# Refining a minibinder against a DJ-1/PfpI family protein

The target is a DJ-1/PfpI family protein from Escherichia coli.

Target sequence: MKKIAILITDDISVFHLSVPLAIFADIIPDHSLFNVVLCSVQGKTIKTSHGMHITPEYDLSVLRTADMVIVPFWPSPDIVPEPQLTEALREAAQHNATIVSLCLGAYALAYSGLLEALLNKSNFC

Starting binder sequence: MSPKELIRKIRKKSVVKKSKNVVPVLVVRVPNIIVVMPVSSDESDVVYDDDDDDEVVVSVSASSDDGAGYSLAVVIPKDFLKN

Every structure and binding outcome here is predicted by computation rather than measured.

## The binder's strands and C-terminal loop

Design 1 applies M37L + F80T to the starting binder, which is the current lead, and predicted binding is down. In the lead, Met37 on strand 3 only grazes target Cys103, while Phe80 in the C-terminal loop nestles among target Lys2, Ile4, Phe34, Asp67, Met68 and Thr98. The variant cannot be placed reliably on the target. A small, polar threonine probably fills the ring's space poorly, though either mutation could be responsible. Neither is kept.

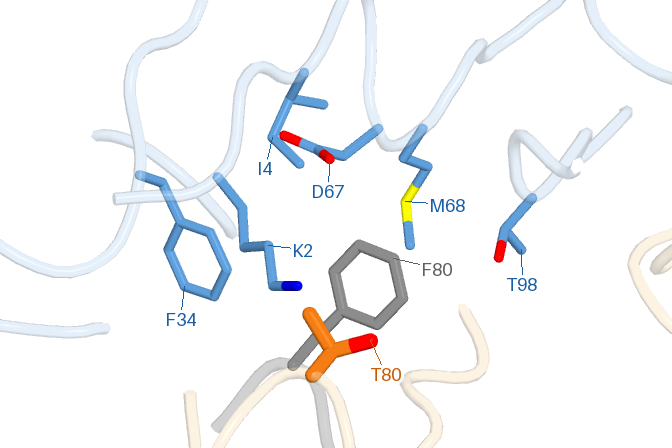
F80T near target Lys2, Phe34 and Met68, with the old side chain gray, the new one orange and target residues blue. Dashes in these pictures mark polar contacts in a single prediction; a bond that most other predictions lack is treated as absent in the text.

Design 2 makes I33E + P77R, which the calculations indicate disfavors complex formation. Binder Ile33 on strand 3 rests against target Ile99 and Leu114, and binder Pro77 on strand 5 skims target Met68 and Thr98. No dependable arrangement emerges for the variant. A charge among nonpolar side chains is plausibly costly, but the arginine may also contribute. The lead is unchanged.

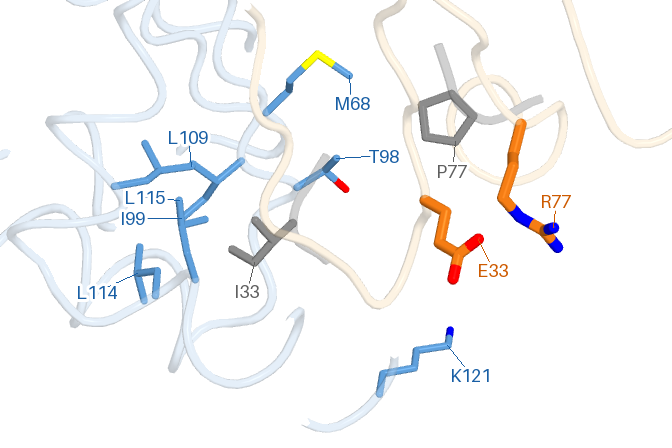
I33E + P77R overlaid on the earlier design's pose, near target Met68, Thr98, Ile99 and Leu114.

Design 3 introduces V30E + V58Y, and predicted affinity increases over the current lead. On binder strand 2, Glu30 keeps valine's contacts with target Leu118 and Lys121, adds Ala117 and forms a salt bridge to that lysine. On strand 4, Val58 reaches only target Ile23, whereas the larger tyrosine extends to Ile27 and Ile28 too. Binder Phe80 loses target Ile4 and Phe34. Charge pairing, broader nonpolar coverage or both could explain the gain, and this design becomes the lead.

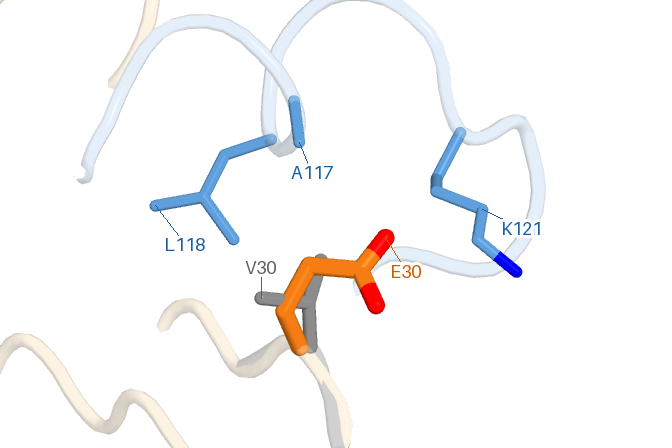
V30E beside target Ala117, Leu118 and Lys121.

Design 4 carries I33W + I34S and, next to the current lead, is predicted to bind far worse. In the lead, Ile33 meets target Ile99 and Leu114, while Ile34 touches target Thr98 and Val100 and makes backbone hydrogen bonds to Ile99 and Ser101. The variant's placement is uncertain. Bulky tryptophan may crowd this strand pairing, and serine offers less nonpolar surface and less preference for a strand. Both are discarded.

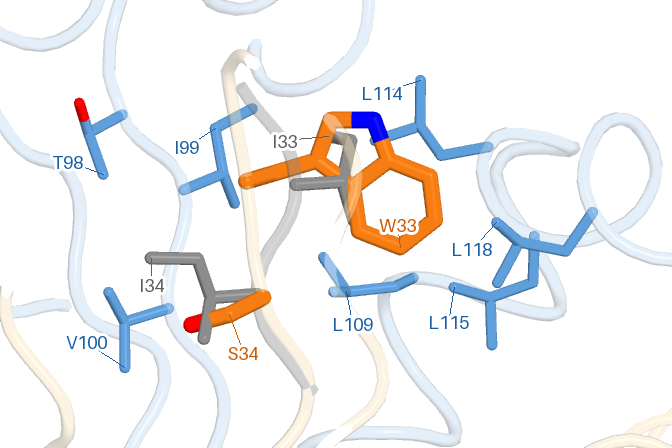
I33W + I34S near target Thr98, Ile99, Val100 and Leu114.

Design 5 is F80H + L81T; relative to the current lead, modelled binding deteriorates sharply. Beforehand, binder Phe80 lies against target Lys2, Asp67, Met68 and Thr98, and Leu81 against target Ile28. Afterward, there is no trustworthy model of the contacts. Both replacements are smaller and more polar, which suggests that the loop depends on burying hydrophobic surface. Design 3 remains the lead.

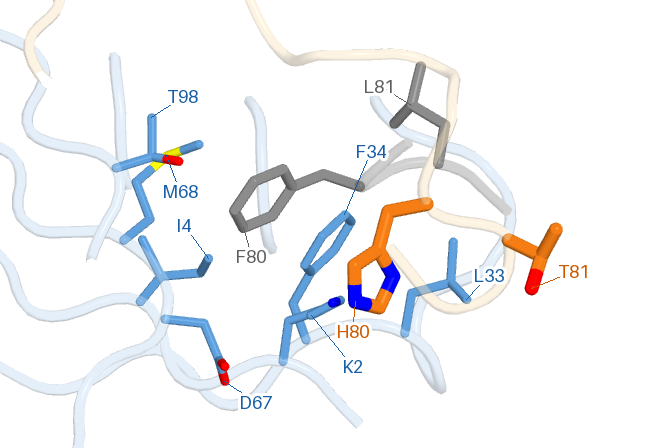
F80H + L81T overlaid on the earlier design's pose, near target Lys2, Leu33, Phe34 and Met68.

## Around target Leu118 and Leu119

Design 6 makes M1F + I7L, and predicted binding is about flat. At the binder's N-terminus, phenylalanine touches target Leu119 just as methionine does. In the binder's helix, Leu7 retains isoleucine's contacts with target Ala106 and Tyr107 and adds Leu115. Elsewhere, binder Pro77 gains target Thr98 and binder Leu72 loses target Leu102. These hydrophobic exchanges appear roughly equivalent overall and are not carried forward.

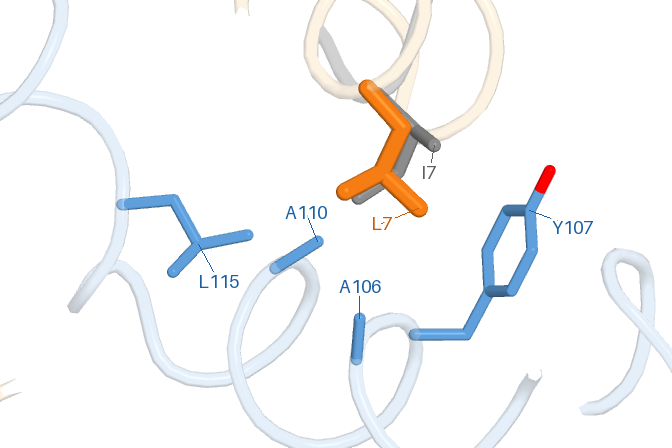
I7L with target Ala106, Tyr107, Ala110 and Leu115.

Design 7 introduces K9I + V28L, which the calculations find essentially neutral toward complex formation. Binder position 9, in the helix, still meets target Leu119, and position 28, on strand 2, still meets target Leu118. Binder Phe80 regains target Ile4 as binder Ile10 loses target Leu118. The new side chains find no new partners, which may be why little changes. Neither is adopted.

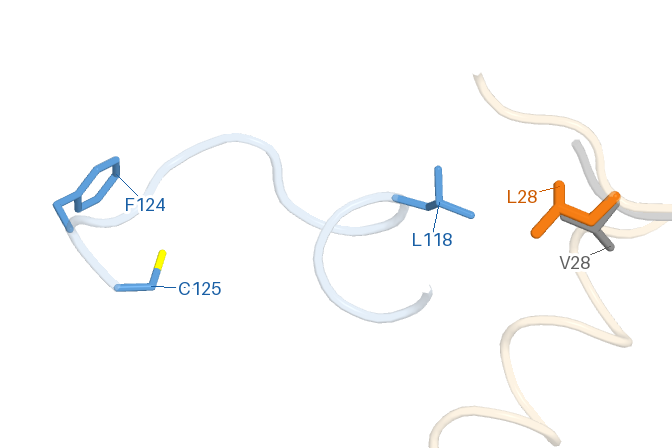
V28L near target Leu118, Phe124 and Cys125.

Design 8 brings V28R + E43D, and computed affinity increases, with the current lead as reference. Like valine, binder Arg28 lies against target Leu118, but it also hydrogen-bonds to that residue's backbone. Arginine may suit this spot because it combines a nonpolar stem with a hydrogen-donating tip, which valine and leucine lack. Binder loop position 43 has no persistent target contact in either form, though an indirect effect remains possible. Both mutations enter the lead.

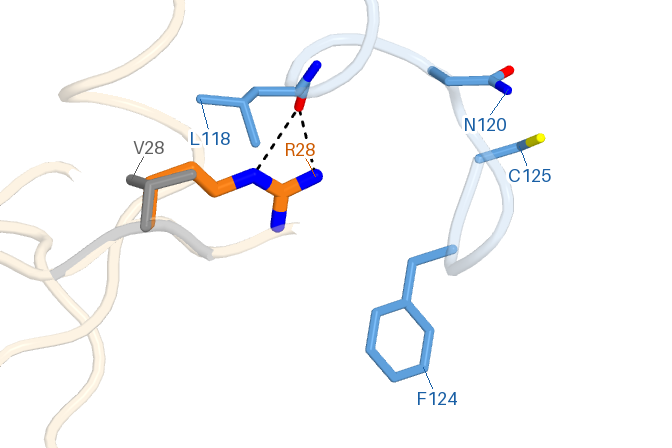
V28R near target Leu118, Asn120, Phe124 and Cys125.

## The patches at target Met68 and Glu116 to Lys121

Design 9 carries I10L + F80W and is predicted to bind worse than the current lead. In the binder's helix, Leu10 preserves isoleucine's contacts with target Leu115, Leu118 and Leu119. Trp80 keeps target Lys2, Asp67 and Met68 but trades Thr98 for Phe34. Among other shifts, binder Val74 loses target Leu102, and binder Asn32 swaps a hydrogen bond with target Asn96 for one with Ala93. Either side chain's altered shape might fit less well, but the contacts do not settle it. Design 8 stays the lead.

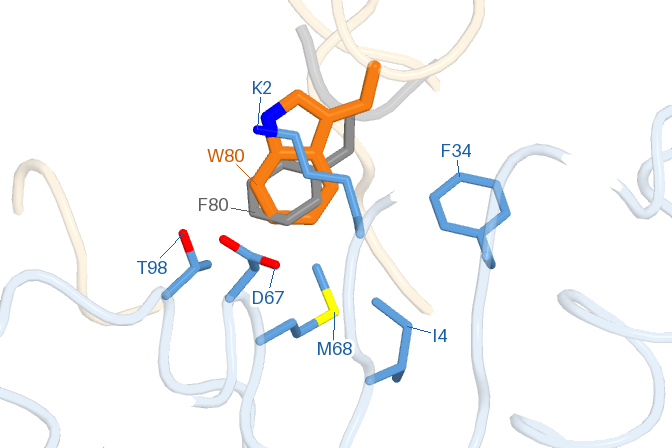
F80W among target Lys2, Phe34, Asp67, Met68 and Thr98.

Design 10 is E30V + D65G; relative to the current lead, predicted binding improves. In that lead, Glu30 no longer shows its salt bridge and touches only target Leu118, as the restored valine does. Binder loop position 65 has no stable target partner before or after. Smaller shifts include binder Pro38 gaining target Cys103 and binder Ile33 losing target Ile99. Valine may suit a leucine neighbor better than an unpaired charge does, or glycine may relax the loop. Both are kept.

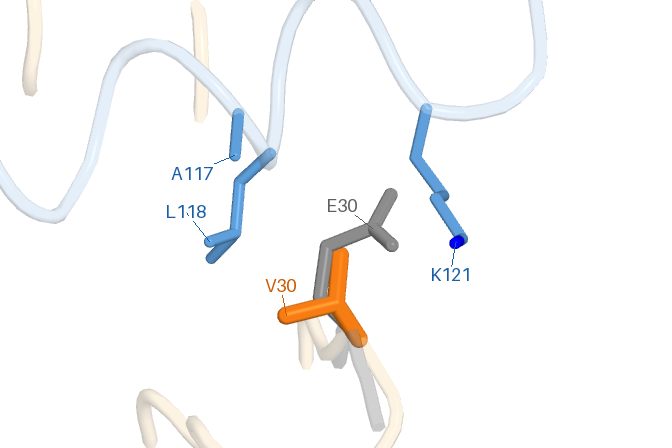
E30V beside target Ala117, Leu118 and Lys121.

Design 11 makes F80M + L81N, and computed binding is down. Binder Met80 retains target Lys2, Asp67 and Met68 and exchanges Ile4 for Phe34. Asn81 gives up leucine's contact with target Ile28 and merely brushes target Leu33 and Phe34. The cost could come from losing the rigid ring, the hydrophobic leucine or both. Design 10 remains the lead.

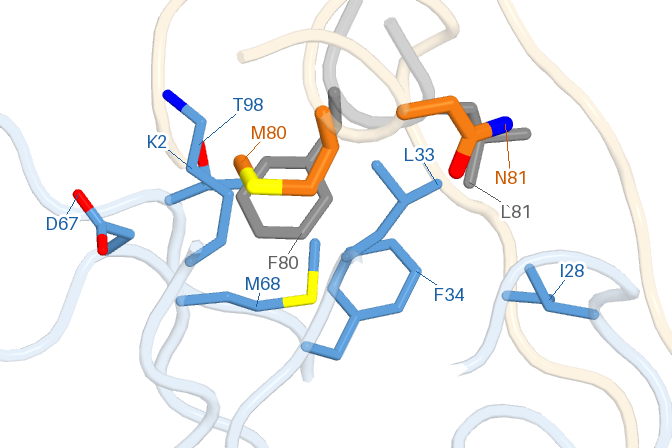
F80M + L81N near target Lys2, Ile28, Phe34 and Met68.

Design 12 introduces L6K + V22G, which the calculations indicate strongly favors complex formation. In the binder's helix, Leu6 contacts target Ala110, Leu115 and Leu119. Lysine keeps only Leu119 of these but forms a salt bridge with target Glu116. Binder position 22, on strand 2, has no lasting target contact either way. Among other changes, binder Arg29 gains a backbone hydrogen bond to target Lys121. The charge pair is an appealing explanation, although an indirect contribution from glycine cannot be excluded. This design takes the lead.

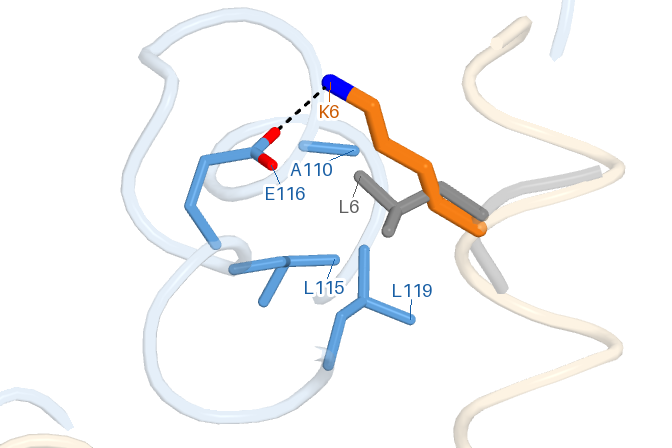
L6K with target Ala110, Leu115, Glu116 and Leu119.

## Binder strand 3 and its surroundings

Design 13 brings K18R + M37L, and predicted affinity is roughly maintained. Binder Leu37 sits more fully against target Cys103 than methionine does, and binder Leu72 regains target Leu102. Neither lysine nor arginine at position 18, on strand 1, engages the target consistently. The added packing seems to count for little, and the current lead stands.

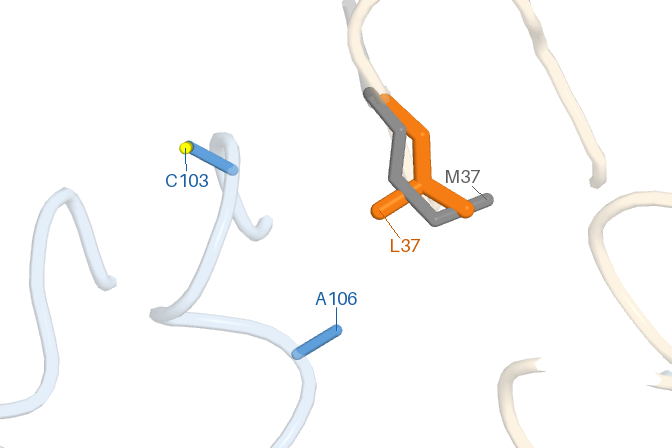
M37L beside target Cys103 and Ala106.

Design 14 carries N32G + L72A and, next to the current lead, is expected to bind worse. Binder Asn32, in the loop before strand 3, hydrogen-bonds to the backbone of target Ala93 and Ala97. Glycine, lacking a side chain, loses these bonds and keeps only the backbone pairing with target Ile99. On strand 5, shortening Leu72 to alanine retains target Val19 but forfeits Phe15 and His16. Either loss could explain the decline, and both mutations are dropped.

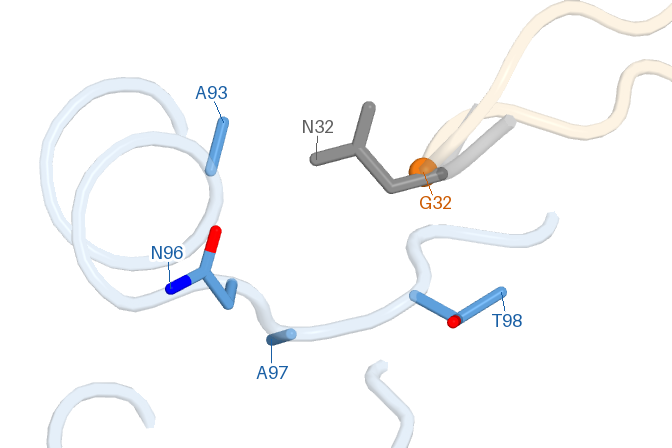
N32G near target Ala93, Asn96, Ala97 and Thr98.

Design 15 is M37L + S41E; relative to the current lead, modelled binding is essentially unchanged. Leucine again firms up methionine's glancing contact with target Cys103, while binder loop position 41 has no regular partner as serine or glutamate. Neither mutation is retained.

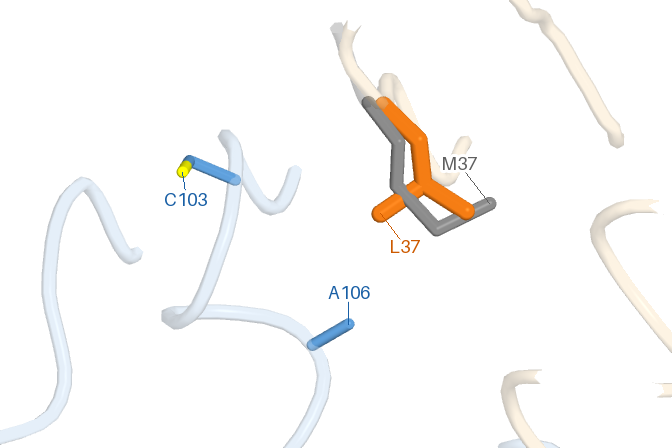
M37L in design 15, with target Cys103 and Ala106.

Design 16 makes P24E + M37L, and predicted binding is about flat. Binder position 24, on strand 2, makes no sustained target contact in either form, and Leu37 again settles against target Cys103. Binder Leu72 gains target Leu102 while binder Ala62 loses target Phe15. The current lead is unchanged.

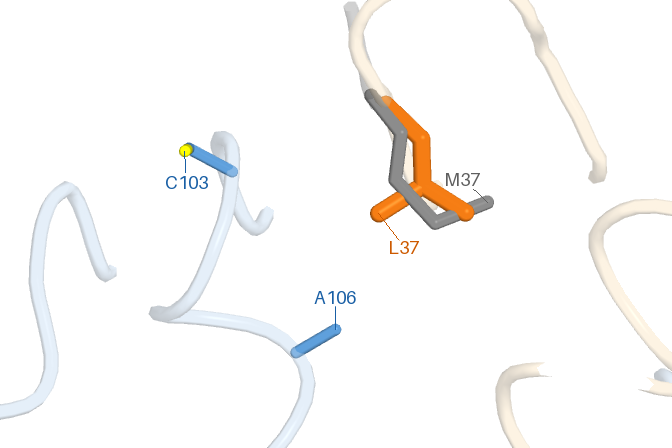
M37L in design 16, near target Cys103 and Ala106.

Design 17 introduces M37L + S63G, which the calculations find roughly neutral toward complex formation. Leu37 makes the same fuller contact with target Cys103, and binder position 63, on strand 4, lacks a steady partner before and after. Neither is adopted. The repeated neutrality of variants containing M37L suggests that F80T causes the decline in design 1, although the background there differs.

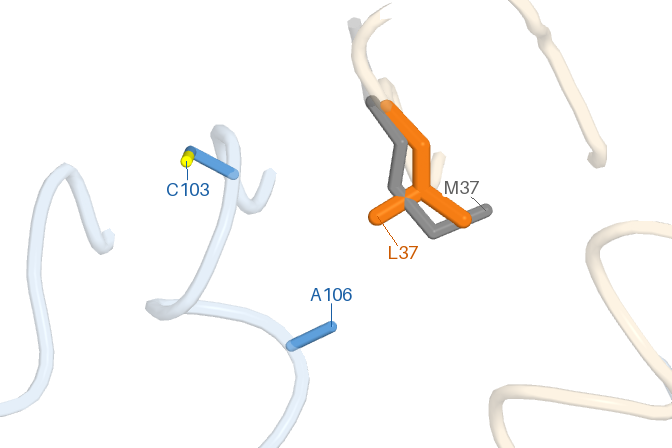
M37L in design 17, beside target Cys103 and Ala106.

## The interface as a whole

The best overall is design 12, which has a confidently modelled interface and is predicted to bind far better than the start. It carries L6K + V22G + V28R + E43D + V58Y + D65G, with position 30 back at valine.

Final binder sequence: MSPKEKIRKIRKKSVVKKSKNGVPVLVRRVPNIIVVMPVSSDDSDVVYDDDDDDEVVYSVSASSGDGAGYSLAVVIPKDFLKN

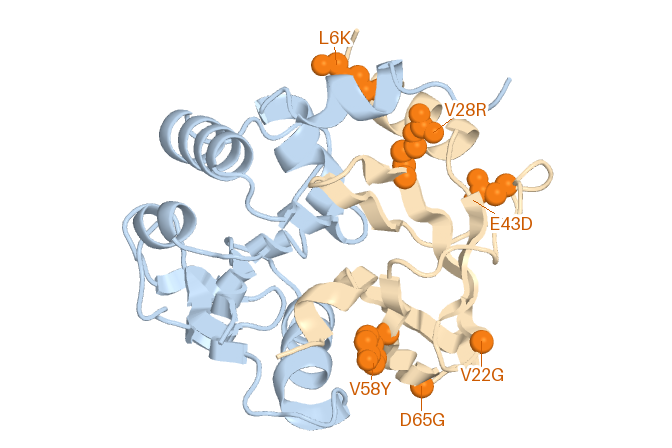
The final complex, with the target pale blue, the binder pale orange and side chains that differ from the start as orange spheres.

The predictions favor a binder that pairs a strand with the target, using the backbone of Ile34 and Val36 to meet target Ile99, Ser101 and Cys103. Isoleucines at binder positions 33 and 34 and a hydrogen-bonding Asn32 appear to support this pairing. Binder Tyr58, Leu72 and Val74 cover the largely hydrophobic target stretch from Phe15 to Ile28. The C-terminal loop fares best with Phe80 and Leu81: every variant replacing Phe80 is predicted to bind worse, although each carries another mutation.

Along the target surface from Ala106 to Lys121, the predictions favor nonpolar side chains at binder positions 7, 10 and 30, bordered by long basic ones with polar partners: Lys6 for target Glu116, and Arg28 for the backbone of target Leu118 and Lys121. Since all mutations come in pairs, these individual roles are inferences.

The predictions weigh against charge or great bulk at binder position 33, trimming the side chains at 32, 34 or 72, and polar residues at 80 and 81. Exchanging one hydrophobic residue for another at 1, 7, 28 or 37 brings no evident gain.